# Mutating a minibinder against a Parabacteroides nucleotidyltransferase family protein

Target sequence: MKSLQEIIEILRIYKQETSTKYGIRKLGIFGSVARGEQTPNSDLDIFVDIQVPNPYILGDIHDDLEERTGYKIDLLRLRDNLNSLLYKNIQKDGILV

Starting binder, 87 residues: EIETRRLNLPDDDDLELLREILDYVFDDIGLENLGDGVRVEVIEFTDNYIILRIIDRSSGRSLVLQARYSSNPEQREFRMRRIRELQ

In silico complex, binder last:
């Protein structure tokens, strides 16, 4: 189980390396790991904003982050019509890298 | 033991729900940005998730993903996960 700071650094480096390649505008953590409430079996909840998304870009990002972090990854793509409660929780608890 | 299937013919109500879910998922993952050579197979469809294989006909490559959602149709938020197939 990695510390929150370790995970943040992995994501920061990943974003720096790939943002132009994948058109990543925002990348961050939300959910239990972001709140400091992770357990050994916690999924890592990732939010991402991508300029021109497609399934293969999203799949590549998922696979890259799974490999680098060792966590099971759940991706949420930020969209204009995101549910307001989920968006509010990301703004409250999310960690943007 | 994992069966790769075409969608079995569900009843009419299930087909309309399936179409609604697919419209959300296709928009969420940006399927329209891949062009015309893409085929999608529904591997599994439940109240809480759908598993899709997305096939690029030009390269023959495929991607299997799980889109998870609330069982409450008024709270459709999608989280995706790549599923790796062992071949």
């Amino acid at each position: 189980m990695k510390s929150l700071q370790e995970i943040i650094e992995i994501l920061r480096i990943y974003k720096q390396e790939t943002s132009t390649k994948y058109g990543i505008r925002k990348l961050g953590i939300f959910g239990s790991v972001a709140r400091g409430e992770q357990t050994p079996n916690s999924d890592l909840d990732i939010f991402v904003d991508i300029q021109v998304p497609n399934p293969y870009i999203l799949g590549d990002i998922h696979d890259d982050l799974e490999e680098r972090t060792g966590y099971k990854i759940d991706l949420l793509r930020l969209r204009d019509n995101l549910n307001s409660l989920l968006y509010k929780n990301i703004q409250k608890d999310g960690i943007l890298v | 033991e994992i069966e790769t299937r075409r969608l079995n013919l569900p009843d009419d109500d299930d087909l309309e729900l399936l179409r609604e879910i697919l419209d959300y998922v296709f928009d969420d993952i940006g399927l329209e940005n891949l062009g015309d050579g893409v085929r999608v197979e529904v591997i599994e469809f439940t109240d809480n998730y759908i598993i899709l294989r997305i096939i690029d006909r030009s390269s023959g490559r495929s991607l299997v993903l799980q889109a998870r959602y609330s069982s409450n149709p008024e709270q459709r938020e999608f989280r995706m996960r790549r599923i790796r197939e062992l071949q």

## The site

The target, a nucleotidyltransferase family protein from Parabacteroides, offered a mixed surface. One target helix carried the hydrophobic P55, Y56 and L58, followed by D60, H62 and D63. Nearby lay an acidic cluster (D43, D45 and D74), a strand running through L75, and the basic R77 and R79.

The binder's fourth strand paired with that target strand, while its first helix and the following loop reached from the basic pair to target P55. All structures and effects on binding described here were computed, so they are plausible estimates and not measurements.

Each step started from the incumbent, the best design so far, and its mutations were kept only if they improved on it.

## Step 1: R to F at position 79, R to N at position 82

Introducing these mutations lowered the binder's predicted affinity. Binder R79 had rested on target F30 and formed a salt bridge with D45, while binder R82 had engaged target H62 and D63. The phenylalanine only grazed target L76 and L86, and the asparagine found no lasting partner. Removing two positive charges from an acidic surface was the likely cost.

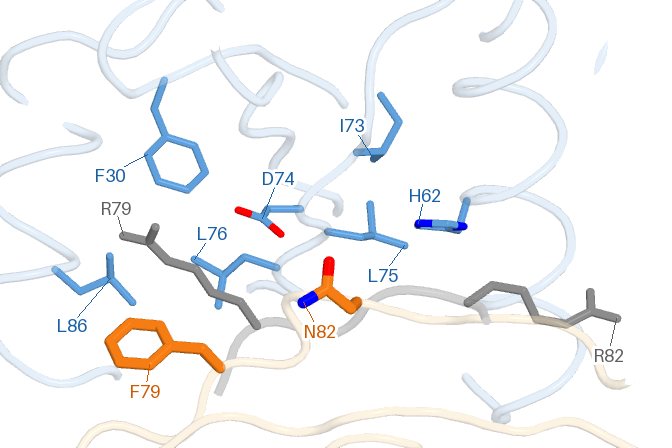
R to F at position 79 and R to N at position 82, with old side chains gray, new ones orange, and target residues including F30, H62 and L76 blue. The close-ups each come from a single predicted structure, whose polar contacts are dashed; the description keeps to bonds found in a majority of the models.

## Step 2: F to K at position 78, R to E at position 79

For this pair, the model expected binding to fall sharply, and it could not place the binder with confidence. Binder F78 had only brushed target L75 and L76. The charge reversal was the stronger suspect, since glutamate would repel target D45, although neither change was tested alone.

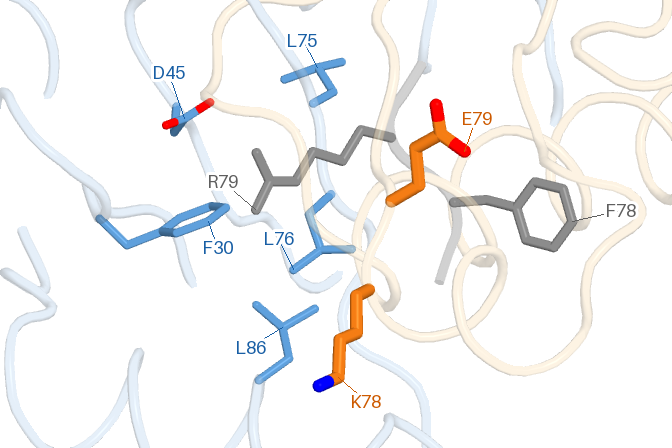
F to K at position 78 and R to E at position 79, laid onto the earlier pose near target F30, D45 and L76.

## Step 3: R to L at position 6, N to G at position 8, S to R at position 58

In this mutant, predicted binding was roughly preserved. None of the three positions held a lasting target contact before or after. Binder L31 settled against target P55, but the incumbent stayed.

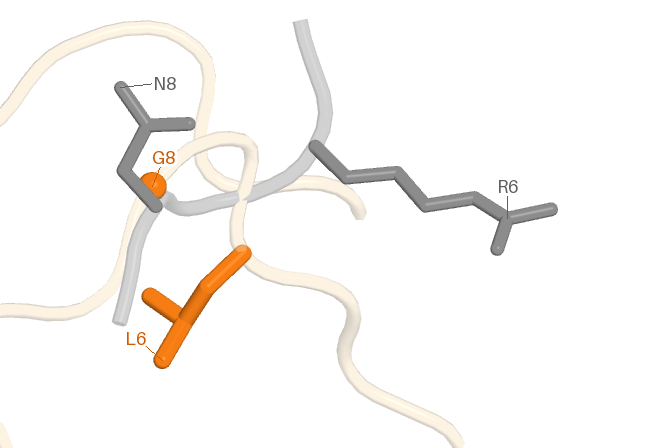
R to L at position 6 and N to G at position 8, with the old binder laid onto the new pose and no target residue near enough to draw.

## Step 4: L to Y at position 31, R to M at position 82

These changes greatly worsened modelled binding and left the pose uncertain. Binder L31 had lightly touched target P55, and tyrosine may have been too bulky there. Methionine, being uncharged, could not replace the salt bridge from binder R82 to target D63.

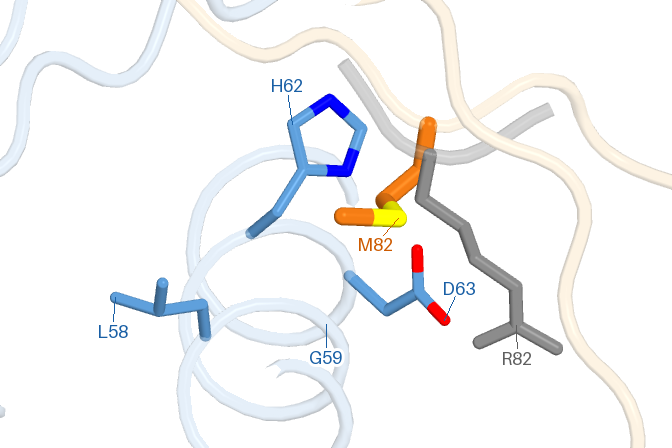
R to M at position 82, beside target L58, G59, H62 and D63.

## Step 5: N to W at position 33, L to Q at position 34

The two mutations severely compromised predicted affinity, and no reliable complex emerged. Binder N33 had lain against target V52 and hydrogen-bonded to the backbone of P53, while binder L34 had covered target N54, P55 and Y56. A large ring and a polar amide presumably fitted this patch poorly.

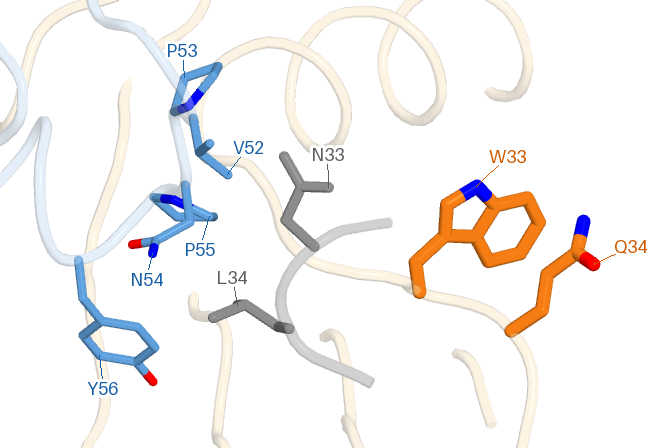
N to W at position 33 and L to Q at position 34, laid onto the earlier pose along target V52 to Y56.

## Step 6: D to F at position 28, R to K at position 79

Introducing this pair raised predicted affinity, giving a new incumbent. Binder F28 gave up the aspartate's salt bridge with target R79, but kept the backbone hydrogen bond to R77 and lay against L76, R77 and R79. Arginine has a hydrocarbon stem and a flat charged head, both suitable partners for an aromatic ring.

Binder K79 retained the contact with target F30 and the salt bridge to D45, and also touched D74. Binder E77 gained contacts with target R79, L82 and N83, while binder M80 lost its packing against target L75. Neither mutation could be credited alone.

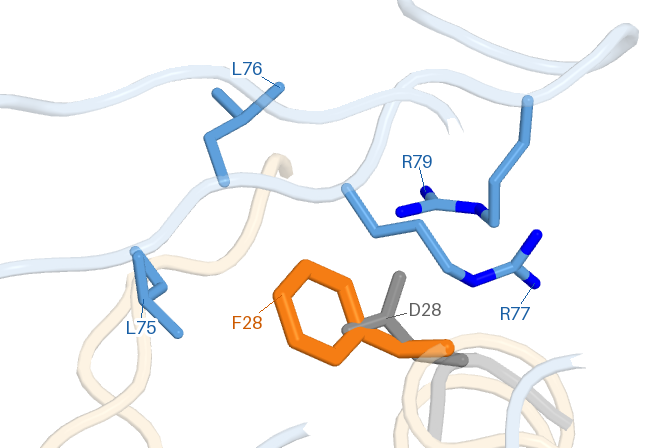
D to F at position 28, beside target L75, L76, R77 and R79.

## Step 7: L to M at position 63, E to D at position 77

For these mutations, the model expected binding to hold, and the incumbent remained. Methionine covered target P55 and Y56 as leucine had. The shorter binder D77 lost the salt bridge to target R79 but hydrogen-bonded to the backbone of L86, perhaps an even trade.

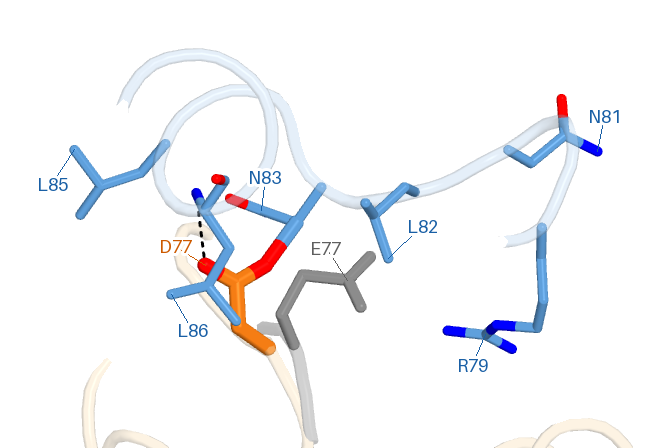
E to D at position 77, near target R79, L82, N83 and L86.

## Step 8: L to Y at position 34, R to Y at position 81

In this mutant, predicted binding was greatly diminished, with no trustworthy pose. Binder R81 had formed salt bridges with target D43 and D74, which tyrosine could not reproduce. The other tyrosine may have crowded target P55 and Y56.

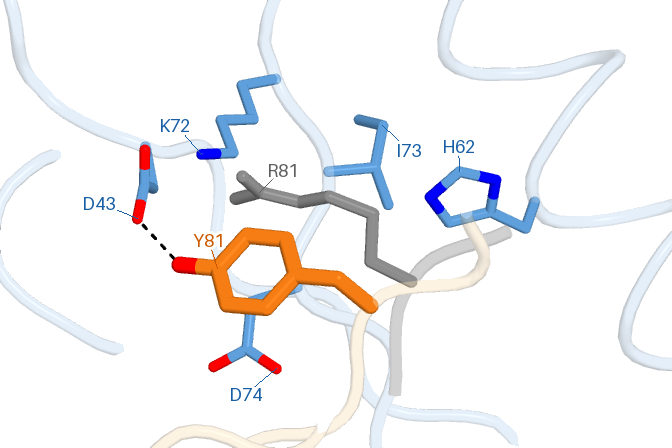
R to Y at position 81, near target D43, H62, K72 and D74.

## Step 9: Y to Q at position 24, Q to N at position 75

These changes improved modelled binding and were carried forward. Binder Q24 just reached target R79, whereas the tyrosine had made no lasting contact, and position 75 lost its faint touches on target N83 and L85. Binder M80 regained its packing against target L75, but hydrogen bonds elsewhere disappeared. The contacts did not clearly explain the gain.

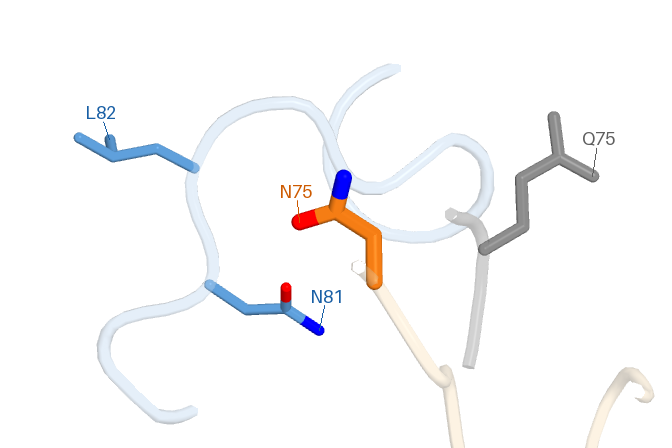
Q to N at position 75, with the old binder laid onto the new pose near target N81 and L82.

## Step 10: M to I at position 80, I to V at position 83

The mutations compromised predicted affinity and were set aside. Binder I80 kept methionine's contacts with target L58 and L75, including the backbone pairing, and position 83 stayed out of steady contact. Nothing in these contacts accounted for the decline.

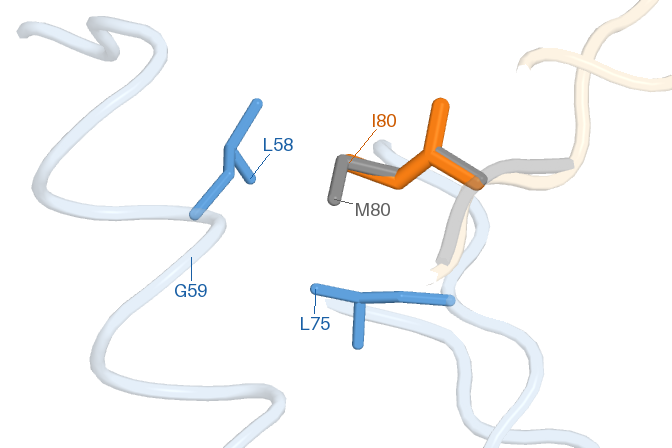
M to I at position 80, beside target L58, G59 and L75.

## Step 11: M to I at position 80, I to V at position 83, E to W at position 85

Introducing all three raised predicted affinity, and this design became the incumbent. Binder E85 had lacked a stable partner, but W85 lay against target Y56 and hydrogen-bonded to D60. Binder V83 now met target G59, H62 and D63, binder I80 added target H62, and binder V38 reached target Y56. Binder R82 largely withdrew from target H62.

Only position 85 distinguished this variant from step 10, so the tryptophan made the difference in this background. Its indole offers both a broad hydrophobic face and a hydrogen-bond donor, which probably suited this acidic helix better than another negative charge.

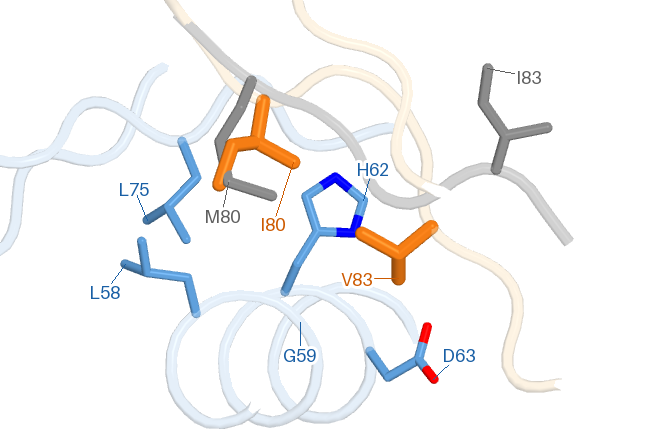
M to I at position 80 and I to V at position 83, near target L58, G59, H62, D63 and L75.

## Step 12: L to V at position 31, L to M at position 63

For this pair, the model expected binding to fall. Binder V31 still grazed target P55, and binder M63 still covered target P55 and Y56. However, the pose moved, and binder V38 and I54 lost their packing against target Y56. Looser enclosure of that ring may have been the cost.

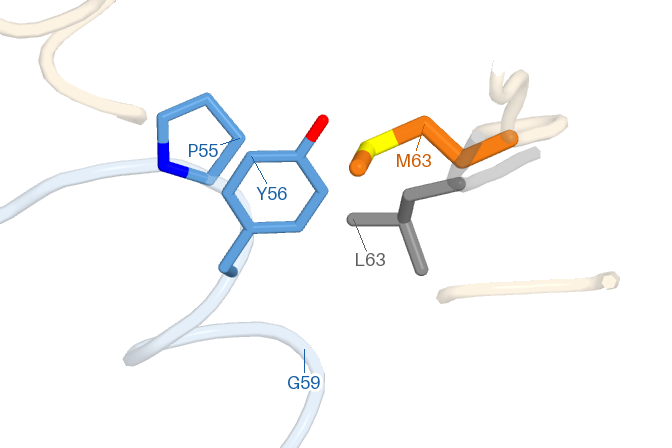
L to M at position 63, beside target P55, Y56 and G59.

## Step 13: L to V at position 31, E to D at position 77

In this mutant, predicted binding was diminished. Position 31 kept its faint contact with target P55, while binder D77 stayed on target L86 and exchanged contact with N83 for a hydrogen bond to S84. Farther away, binder V38 left target Y56, and binder I80 and W85 lost hydrogen bonds to target H62 and D60, suggesting an indirect effect.

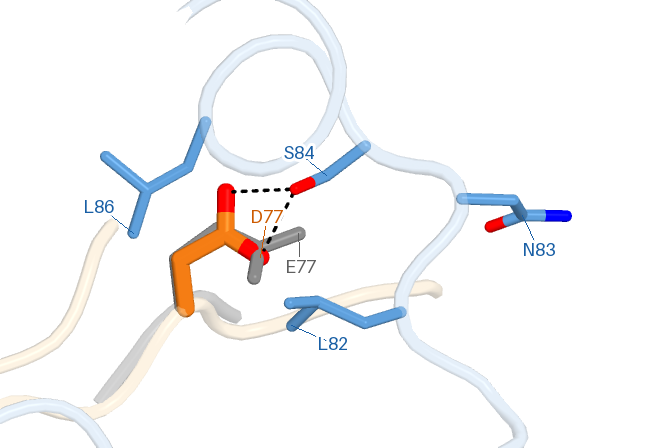
E to D at position 77, near target L82, N83, S84 and L86.

## Step 14: Q to D at position 66, E to D at position 77

These changes left modelled binding about the same and were not kept. Position 66 had no lasting target contact either way, and binder D77 behaved as in step 13. The comparison cast suspicion on valine at position 31, present in both preceding declines. Leucine there may have supported the binder's own loop.

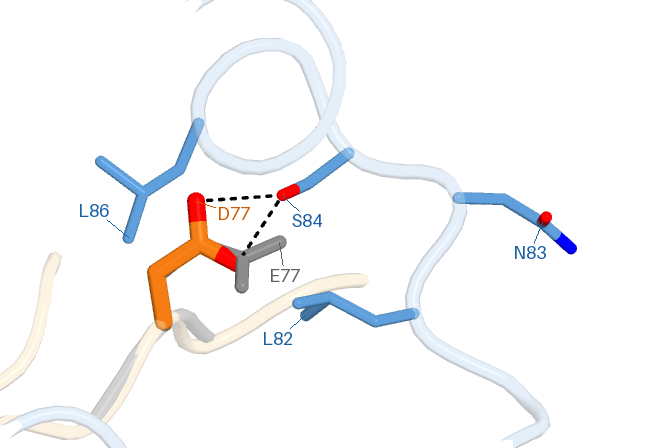
E to D at position 77, with target L82, N83, S84 and L86.

## Step 15: I to L at position 29, L to M at position 63, Q to N at position 87

The three mutations severely compromised predicted affinity. Positions 29 and 63 kept their partners around target P55, and binder N87 gained only a glancing contact with target E66. Yet the binder shifted, separating its N33 from target V52 and costing its I54 and D56 contacts with target Y56. Even conservative changes in shape apparently could unsettle this patch.

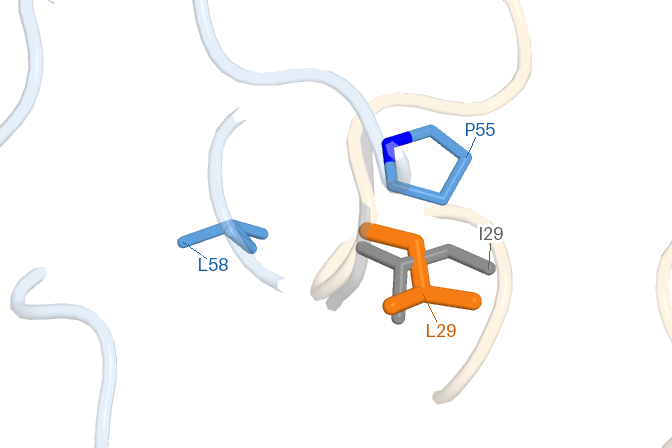
I to L at position 29, beside target P55 and L58.

## Step 16: R to K at position 76, R to I at position 82

Introducing this pair greatly lowered predicted affinity. The two arginines had only skimmed target R79 and H62, respectively. Binder K76 made no lasting contact, while binder I82 pressed against target D74, and binder V38 and I54 lost their packing on target Y56. A hydrocarbon beside a carboxylate may have been unfavorable, but the contacts only partly explained so large a fall.

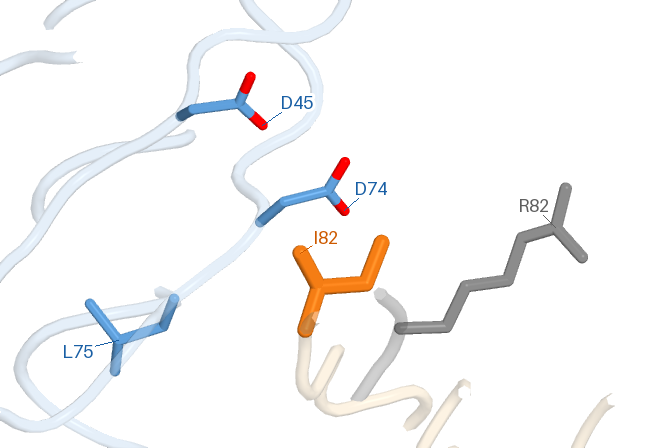
R to I at position 82, with the old binder laid onto the new pose near target D45, D74 and L75.

## Step 17: F to D at position 28, I to L at position 29

For these mutations, the model expected binding to fall. Aspartate restored the salt bridge with target R79 but gave up the ring's packing against L76, R77 and R79. This agreed with step 6 in suggesting a preference for the ring, although binder L29, still on target P55, may have contributed.

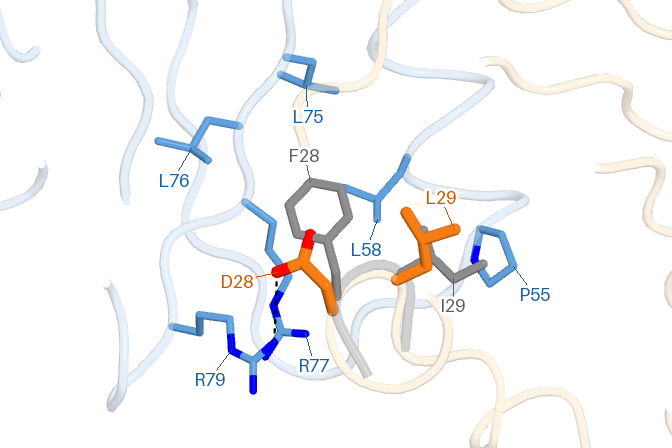
F to D at position 28 and I to L at position 29, near target P55, L76, R77 and R79.

## Step 18: L to V at position 34, R to Q at position 81

In this mutant, predicted binding was diminished and the pose moved. The shorter binder V34 kept target N54 and Y56 but lost P55. Binder Q81 lost the salt bridges with target D43 and D74, and a new one from binder R82 to target D45 apparently did not compensate.

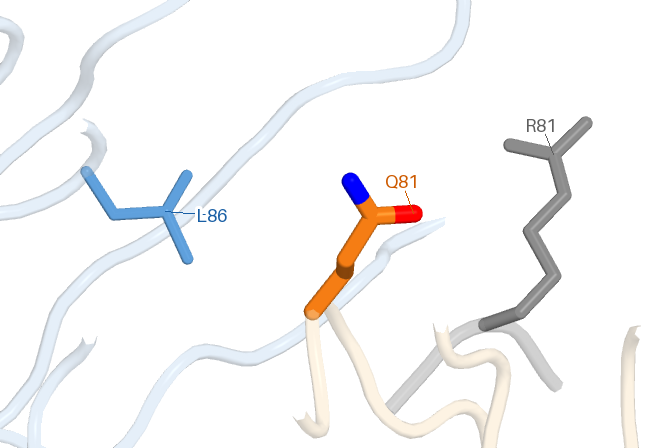
R to Q at position 81, with the old binder laid onto the new pose near target L86.

## The final design

The best design came from step 11: EIETRRLNLPDDDDLELLREILDQVFDFIGLENLGDGVRVEVIEFTDNYIILRIIDRSSGRSLVLQARYSSNPENREFKIRRVRWLQ

It combined the mutations of steps 6, 9 and 11, giving binder Q24, F28, N75, K79, I80, V83 and W85. It was predicted to bind far better than the start, with a confidently modelled interface.

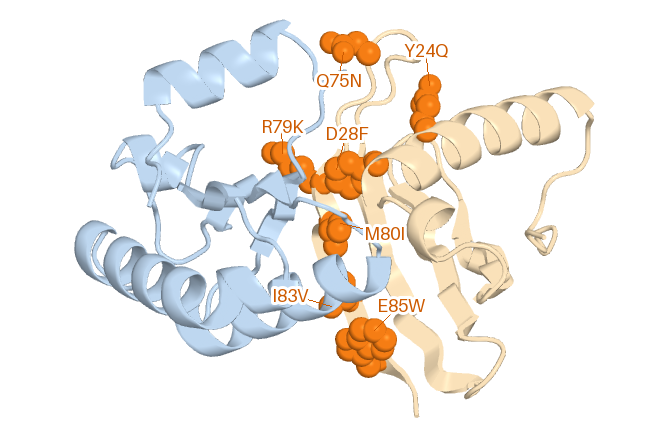
The final complex, with the target pale blue, the binder pale orange, and side chains that differ from the start as orange spheres.

## What this target wants from a binder

The predictions favored a close hydrophobic fit around target P55 and Y56, supplied by binder I29, L34, V38, I54 and L63. Tryptophan at position 85, spanning target Y56 and D60, had the clearest individual support. Binder I80 paired with target L75 and binder V83 met the target helix, but these two substitutions came out ahead only alongside the tryptophan.

The target's acidic cluster was best matched by positive side chains, namely binder R68, K79 and R81. Beside target L76, R77 and R79, the favored designs carried an aromatic ring at position 28 instead of an acid.

The predictions argued against removing positive charge at binder positions 79, 81 or 82, or reshaping positions 29, 31, 33 and 34, although all such changes were tested in combination. Binder positions 6, 8, 58 and 66 appeared tolerant, and position 77 seemed to accept either acidic side chain.